# Two helices on a greasy β-strand surface: a minibinder for a D15 domain protein

The surface in question is a patch of neighbouring β-strands, lined mostly with greasy and aromatic side chains. A small helical protein lies across it, pressing its first and third helices against the strands. The target is a bacterial surface antigen (D15) domain-containing protein from a Verrucomicrobiota bacterium, and the sequence used may be only one domain of it.

Target sequence: MDERFFNGGSTTVRSFGERDLGPHDHRGHPLGGEFYTIFNVEYTFPLYGELQGAVFVDAGNLLPEADNPGLGDMRYGIGAGLRYKLPIGPIRLDYGVNPNPREHEDFGAFHFSFGFAF

Starting binder, a 64-residue minibinder: NPTVIILKIFLKPLIKQNKGKDPELVQKAEDLLQEVDDDDDDSEEAIDKLIELIIELAIDMASN

Predicted structure:
Amino acid sequence: MDERFFNGGSTTVRSFGERDLGPHDHRGHPLGGEFYTIFNVEYTFPLYGELQGAVFVDAGNLLPEADNPGLGDMRYGIGAGLRYKLPIGPIRLDYGVNPNPREHEDFGAFHFSFGFAF
Amino acid sequence: NPTVIILKIFLKPLIKQNKGKDPELVQKAEDLLQEVDDDDDDSEEAIDKLIELIIELAIDMASN
Repeated sequence: MDERFFNGGSTTVRSFGERDLGPHDHRGHPLGGEFYTIFNVEYTFPLYGELQGAVFVDAGNLLPEADNPGLGDMRYGIGAGLRYKLPIGPIRLDYGVNPNPREHEDFGAFHFSFGFAF
Repeated sequence: NPTVIILKIFLKPLIKQNKGKDPELVQKAEDLLQEVDDDDDDSEEAIDKLIELIIELAIDMASN
């Protein structure tokens, strides 16, 4: 229980804000977990000059105990993004939506970042 | 033109995300979006302007 992982965000499940995947306390703070999975599938295609488009599917979970691993409580993200290539790395703008949001979950999230996601 | 369509799909929610920040930038983006829609403009100039505004709005969104 001493090591806590978090999930959700620009490099994990993009339908969630950073660290927002998983359980929260009564004040809305993410509690973390001891086991997680992350799966990402992304297809990029050229649009114009250095601009590329992307579509993606993300999946992942966050479980409380490391000695009870699995694929339970999976959350998903489906979305699209823009990539603008620079010599020092790409600029990324992603919008991911949650296809089946729970009552405490947002419909989707924007992520603006620099560099490769993974 | 799929490039213009995709750029507009990103531009619209970026404008909404930034409504309370830089009103001059937001107005500029709304004016361009309206002009592109009205003229059905898919020129390289329109694409370049759309890209520029998306980058500026994304930077504004990321800063506080």

On the target, the patch is made of Leu47, Tyr48, Leu51, Ala80, Gly81, Leu82, Tyr84, Ile91, Leu93, Phe110 and Phe112. In the starting design, binder helix 1 covered Leu47, Leu51, the Ala80 to Leu82 stretch, Leu93 and Phe110, while helix 3 lay over Tyr48, Leu51, Leu82, Tyr84, Phe110 and Phe112. Helix 2 made no listed contact.

Every structure and every binding effect described here was computed by a model, and none was measured in a laboratory. Each variant was compared with the baseline, meaning the best design up to that point.

1. Variant 1 carried E44D/I47M/I51W/A58L, all on binder helix 3. The set is expected to reduce affinity, so the starting design remained the baseline. There, Glu44 and Ile47 packed on target Tyr48, Ile51 sat among Tyr48, Leu51 and Tyr84, and Ala58 rested on Phe112. The model could not place the variant reliably, so its new contacts cannot be read. Tryptophan is much larger than isoleucine, and leucine larger than alanine, so crowding is a plausible cause, though the four substitutions were not separated.

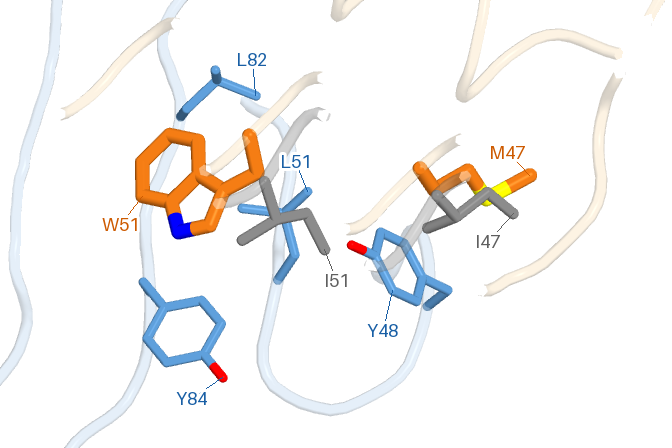
Old side chains (gray) and new ones (orange) for I47M and I51W, near target residues Tyr48, Leu51, Leu82 and Tyr84 (blue). The close-ups each come from a single predicted structure, whose polar contacts are dashed; some don't hold up in repeat predictions, and the text doesn't count them.

2. Variant 2 combined N1S at the binder's start, Q17E on helix 1, and E44D/A58G on helix 3. Together they are expected to enhance affinity, and this variant became the new baseline. Asp44 still packed on target Tyr48, Glu17 kept a marginal touch on Phe110, and residue 1 had no steady contact before or after. Gly58 nearly let go of Phe112, but Met61 now reached that residue, and Ile55 gained Tyr84 and Ile91 while Ile54 lost Leu82. The smaller glycine may have given its neighbours room to settle, but no single substitution can claim the gain.

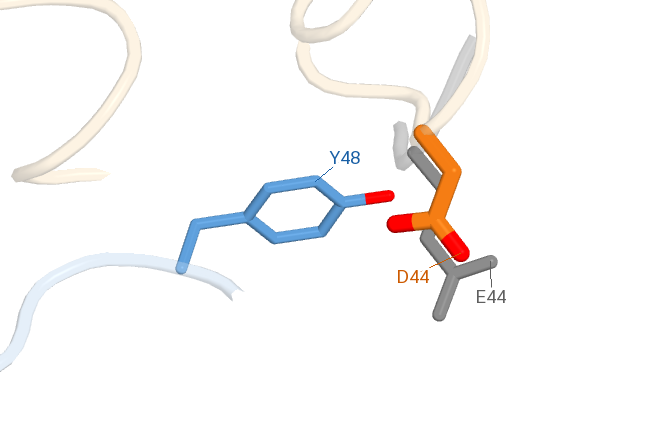
The E44D substitution beside target Tyr48.

3. Variant 3 made one substitution, P13G, within binder helix 1. It is expected to enhance affinity by a large margin, and it became the baseline. Pro13 had packed on target Phe110, whereas Gly13 hardly met it. In exchange, the neighbouring Leu14 now packed on Phe110. Glycine is smaller and more flexible than proline, which may have let a greasier side chain take over the aromatic ring.

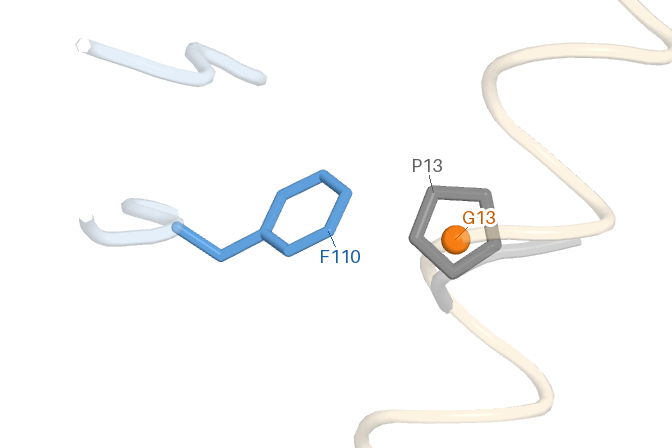
The P13G substitution beside target Phe110.

4. Variant 4 brought together T3Y/F10W on binder helix 1 and D48M/I59V on helix 3. The combination is expected to hurt binding badly, and the baseline was kept. In that baseline, the Thr3 side chain hydrogen-bonded to the backbone of target Leu47, Phe10 packed on Ala80, Gly81, Leu82 and Leu93, Asp48 lightly met Tyr48, and Ile59 covered Phe112. No dependable placement emerged for the variant. Two of the substitutions put larger aromatic rings on helix 1, which may have been too bulky there, but the set does not show which change did the damage.

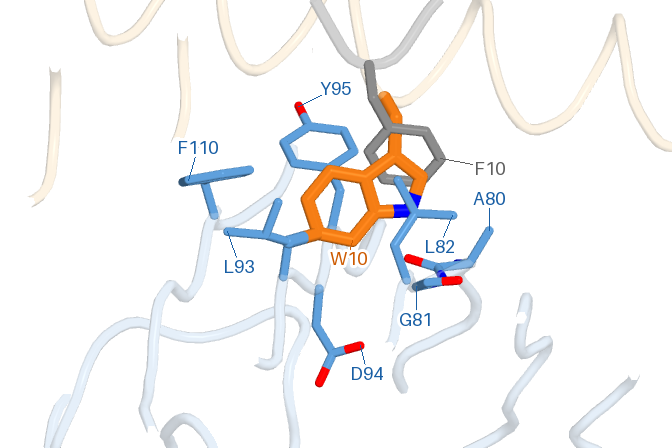
The F10W substitution near target residues Ala80, Gly81, Leu82, Leu93, Asp94, Tyr95 and Phe110.

5. Variant 5 tried F10W again, now with D44Q/M61L on binder helix 3. It too is expected to reduce affinity severely, and the baseline did not change. This time the pose could be read. Trp10 kept all of Phe10's contacts and added target Asp94, Tyr95 and Phe110, while Gln44 stayed on Tyr48 and gained a hydrogen bond to it. Leu61, however, lost Phe112 and only grazed Phe110, where Met61 had packed on both. That loss may have mattered, but the contacts do not fully explain so large a drop. A longer contact list is not automatically a better interface.

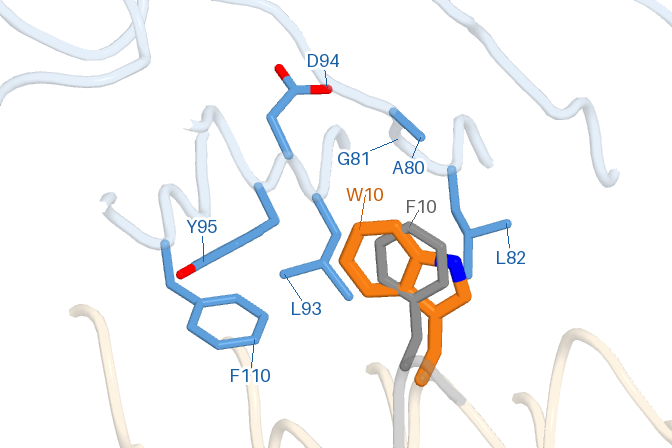
The F10W substitution in this variant, with target residues Ala80, Gly81, Leu82, Leu93, Asp94, Tyr95 and Phe110.

6. Variant 6 joined L7Y/G13M/E17I on binder helix 1 with I51V on helix 3. A large loss of affinity is expected, leaving the baseline in place. Before the change, Leu7 packed on target Leu51, Gly13 skimmed Phe110, Glu17 packed on Phe110, and Ile51 covered Leu51 and Tyr84. The variant had no trustworthy pose to compare. Tyrosine and methionine are bulkier than the leucine and glycine they replaced, so crowding along helix 1 is one possible reason.

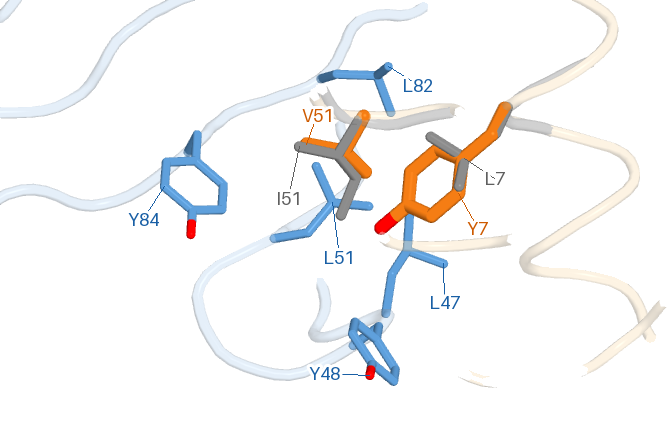
The L7Y and I51V substitutions, with the variant laid onto the earlier design's pose, near target residues Leu47, Tyr48, Leu51, Leu82 and Tyr84.

7. Variant 7 contained I9F on binder helix 1, L33I on helix 2 and K49R on helix 3. It is expected to hurt affinity, though less drastically than the previous three, and the baseline stood. None of the three positions had a steady target contact beforehand. Afterwards Phe9 just reached target Tyr95, and Asp48 picked up a hydrogen bond to Tyr48, but Leu14 lost its packing on Phe110. The larger ring at position 9 may have disturbed helix 1, at the cost of a more useful contact.

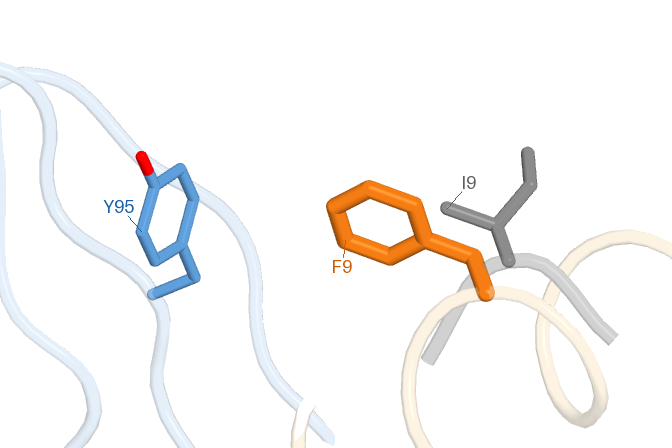
The I9F substitution beside target Tyr95.

8. Variant 8 made three modest-looking changes: T3A/L7I on binder helix 1 and A62S on helix 3. They are expected to reduce affinity greatly, so the baseline was retained. Thr3 had used its side chain to hydrogen-bond to the backbone of target Leu47, Leu7 had packed on Leu51, and Ala62 had lightly met Phe112. The new pose was too uncertain to interpret. Alanine's side chain cannot form a hydrogen bond, so losing that anchor is a reasonable suspect, but the other two substitutions remain possible contributors.

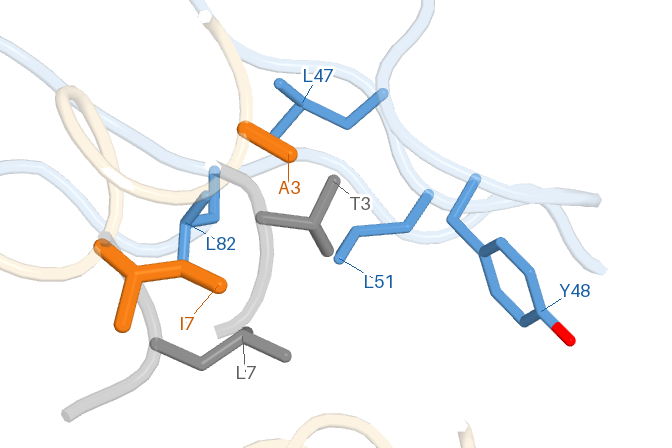
The T3A and L7I substitutions near target residues Leu47, Tyr48, Leu51 and Leu82.

9. Variant 9 paired D39E on binder helix 2 and D42V in the following loop with I54V/D60N on helix 3. Binding is expected to suffer heavily, and the baseline carried on. Only Ile54 had been near the target, with light touches on Leu82 and Leu93. The other three positions had no steady contact, and the variant could not be placed with confidence. The interface therefore offers no explanation, and the cause may lie within the binder itself.

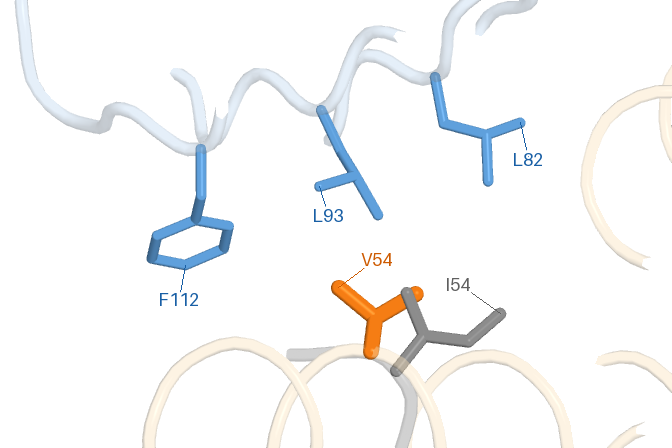
The I54V substitution near target residues Leu82, Leu93 and Phe112.

10. Variant 10 reused L33I and K49R, adding L57G on binder helix 3. A severe loss of affinity is expected, and the baseline was unchanged. None of these residues steadily touched the target before or after. The first two substitutions had also been present in variant 7, where the predicted harm was smaller, so suspicion falls on L57G without being proven. Glycine removes leucine's whole greasy side chain, which may have weakened packing inside the binder.

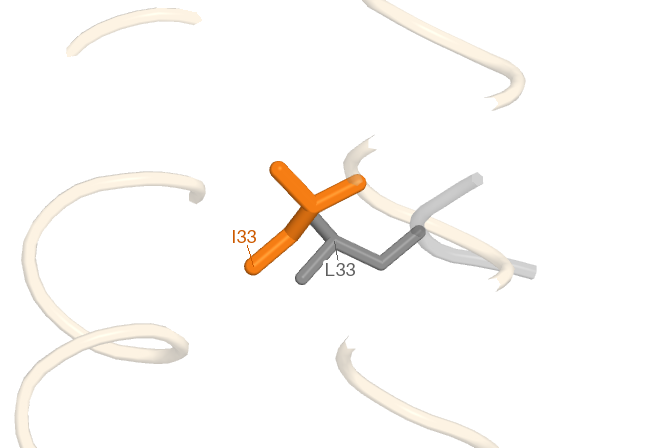
The L33I substitution on binder helix 2, with no target residue close enough to be drawn.

11. Variant 11 tested K19E alone, in the loop after binder helix 1. It is expected to leave affinity about the same, and the baseline was kept. Neither Lys19 nor Glu19 had a steady contact with the target. Reversing a charge this far from the interface apparently mattered little.

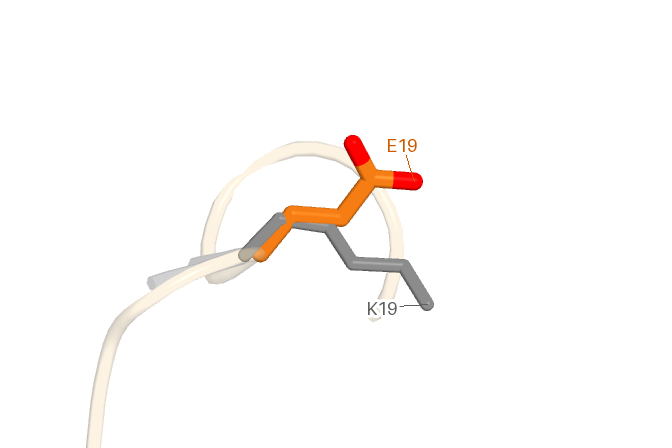
The K19E substitution in the binder's loop, with no target residue close enough to be drawn.

12. Variant 12 combined I5D on binder helix 1, D37E on helix 2 and L53M on helix 3. It is expected to help, and it became the new baseline. No steady target contact existed at any of these positions, before or after, so the interface does not account for the gain. If position 5 faces water, charged aspartate would suit it better than greasy isoleucine, but the three substitutions were never tested apart.

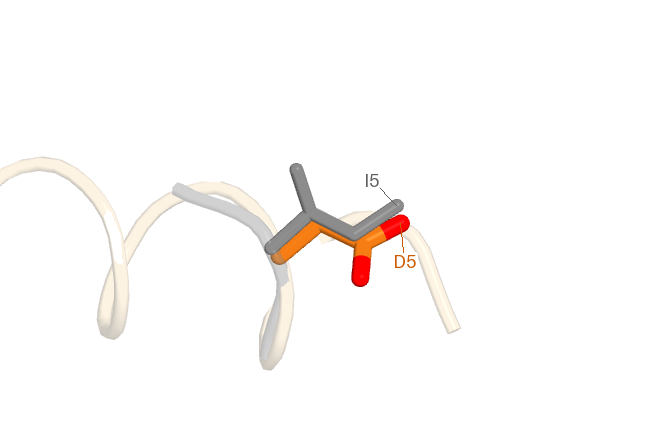
The I5D substitution on binder helix 1, with no target residue close enough to be drawn.

13. Variant 13 held K28E on binder helix 2 and I54V/S63M on helix 3. No real change in affinity is expected, so variant 12 remained the baseline. Val54 kept Ile54's light touches on target Leu82 and Leu93, as might be expected from two greasy side chains of similar size. Residues 28 and 63 stayed clear of the target. Asp44 gained a hydrogen bond to Tyr48 and Ala62 packed on Phe112, yet these additions brought no predicted benefit.

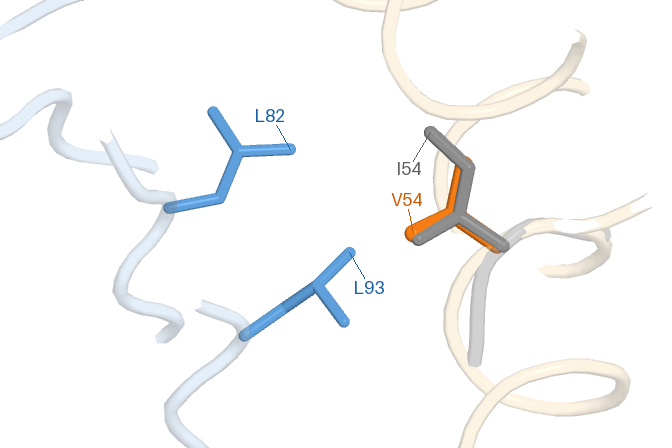
The I54V substitution beside target residues Leu82 and Leu93.

14. Variant 14 placed T3L on binder helix 1 and D44F/G58I/I59W on helix 3. This group is expected to hurt affinity severely, and the baseline held. It replaced Thr3, with its hydrogen bond to the backbone of target Leu47, along with Asp44 on Tyr48, and Gly58 and Ile59 at Phe112. No reliable pose was available. All four new side chains are large and greasy, so crowding is again plausible, as is the loss of Thr3's hydrogen bond.

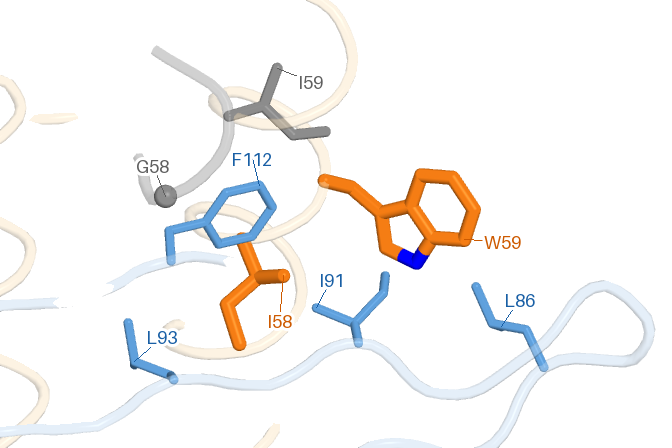
The G58I and I59W substitutions near target residues Leu86, Ile91, Leu93 and Phe112.

15. Variant 15 isolated D42V, in the loop between binder helices 2 and 3. On its own it is expected to reduce affinity by a large margin, and the baseline stayed put. Asp42 had no steady target contact, and the variant's placement was unreliable. The result suggests that this substitution could account for much of variant 9's predicted loss. Exchanging a charged residue for a greasy one may have upset the loop, an effect that contacts alone would not reveal.

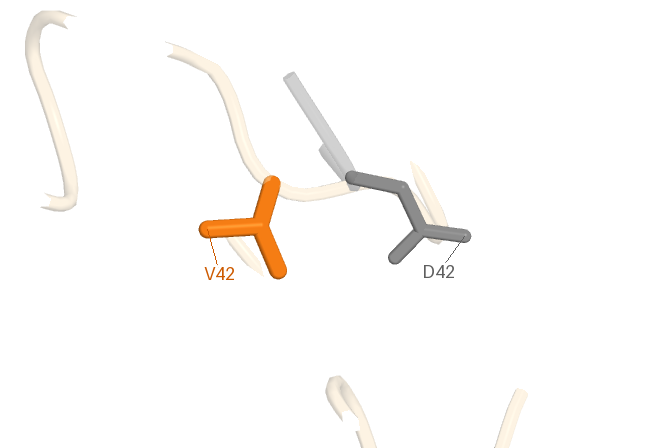
The D42V substitution, with the variant laid onto the earlier design's pose and no target residue close enough to be drawn.

16. Variant 16 used K28E on binder helix 2 with D48E/E56K on helix 3. Affinity is expected to stay about the same, and the baseline was not replaced. Asp48 had only brushed target Tyr48, while the longer Glu48 packed on it and formed a hydrogen bond. Ile54 also packed on Leu82, and positions 28 and 56 remained without steady contacts. Keeping the negative charge at position 48 was tolerated, but the extra contacts earned no predicted advantage.

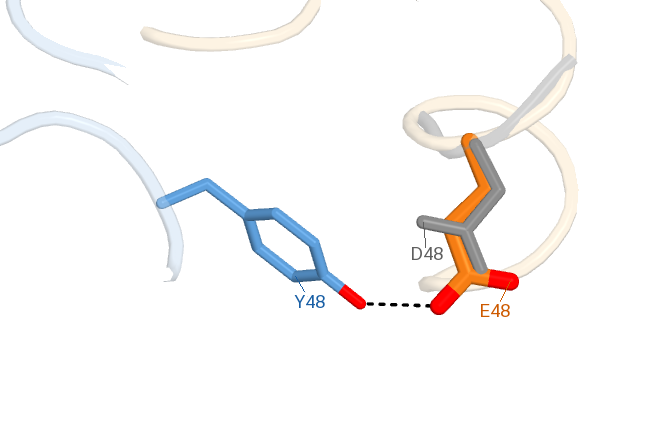
The D48E substitution beside target Tyr48.

The best design overall was variant 12, which carries the substitutions from variants 2, 3 and 12. It is expected to bind far more strongly than the starting design.

Final binder sequence: SPTVDILKIFLKGLIKENKGKDPELVQKAEDLLQEVEDDDDDSDEAIDKLIEMIIELGIDMASN

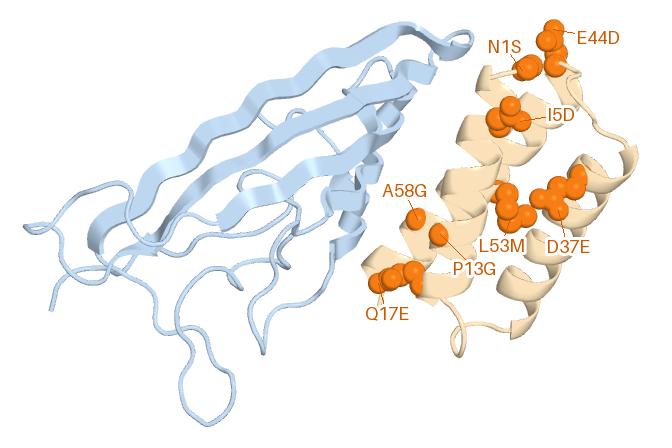
The whole final complex, with the target in pale blue, the binder in pale orange, and side chains that differ from the start as orange spheres.

What this target wants, according to the predictions, is a fitted greasy face on two helices. On binder helix 1, Ile6, Leu7, Phe10 and Leu14 cover target Leu47, Leu51, the Ala80 to Leu82 stretch, Leu93 and Phe110. On helix 3, Ile47, Ile51, Ile55, Ile59 and Met61 cover Tyr48, Leu51, Tyr84, Ile91, Phe110 and Phe112. The predictions favor keeping Phe10, since both variants with tryptophan there fared far worse, although other substitutions came along each time.

Position 3 favors a small side chain able to hydrogen-bond to the backbone of Leu47. Tyrosine, alanine and leucine all appeared there in losing sets, never alone. Position 13 gives the clearest lesson at the interface: glycine beat proline by itself, letting Leu14 meet Phe110. Small, acidic Asp44 suits Tyr48, and glycine at 58 was part of a winning set, while larger residues there appeared only in losing ones.

Avoid adding bulk simply to collect contacts, and look beyond the interface too. Asp42 touches nothing on the target, yet replacing it with valine alone was predicted to be very costly. Leu57 also looks worth keeping, with less certainty. Lys19, by contrast, appears free to change to glutamate, and substitutions at 28 and 54 were tolerated in sets with no predicted gain.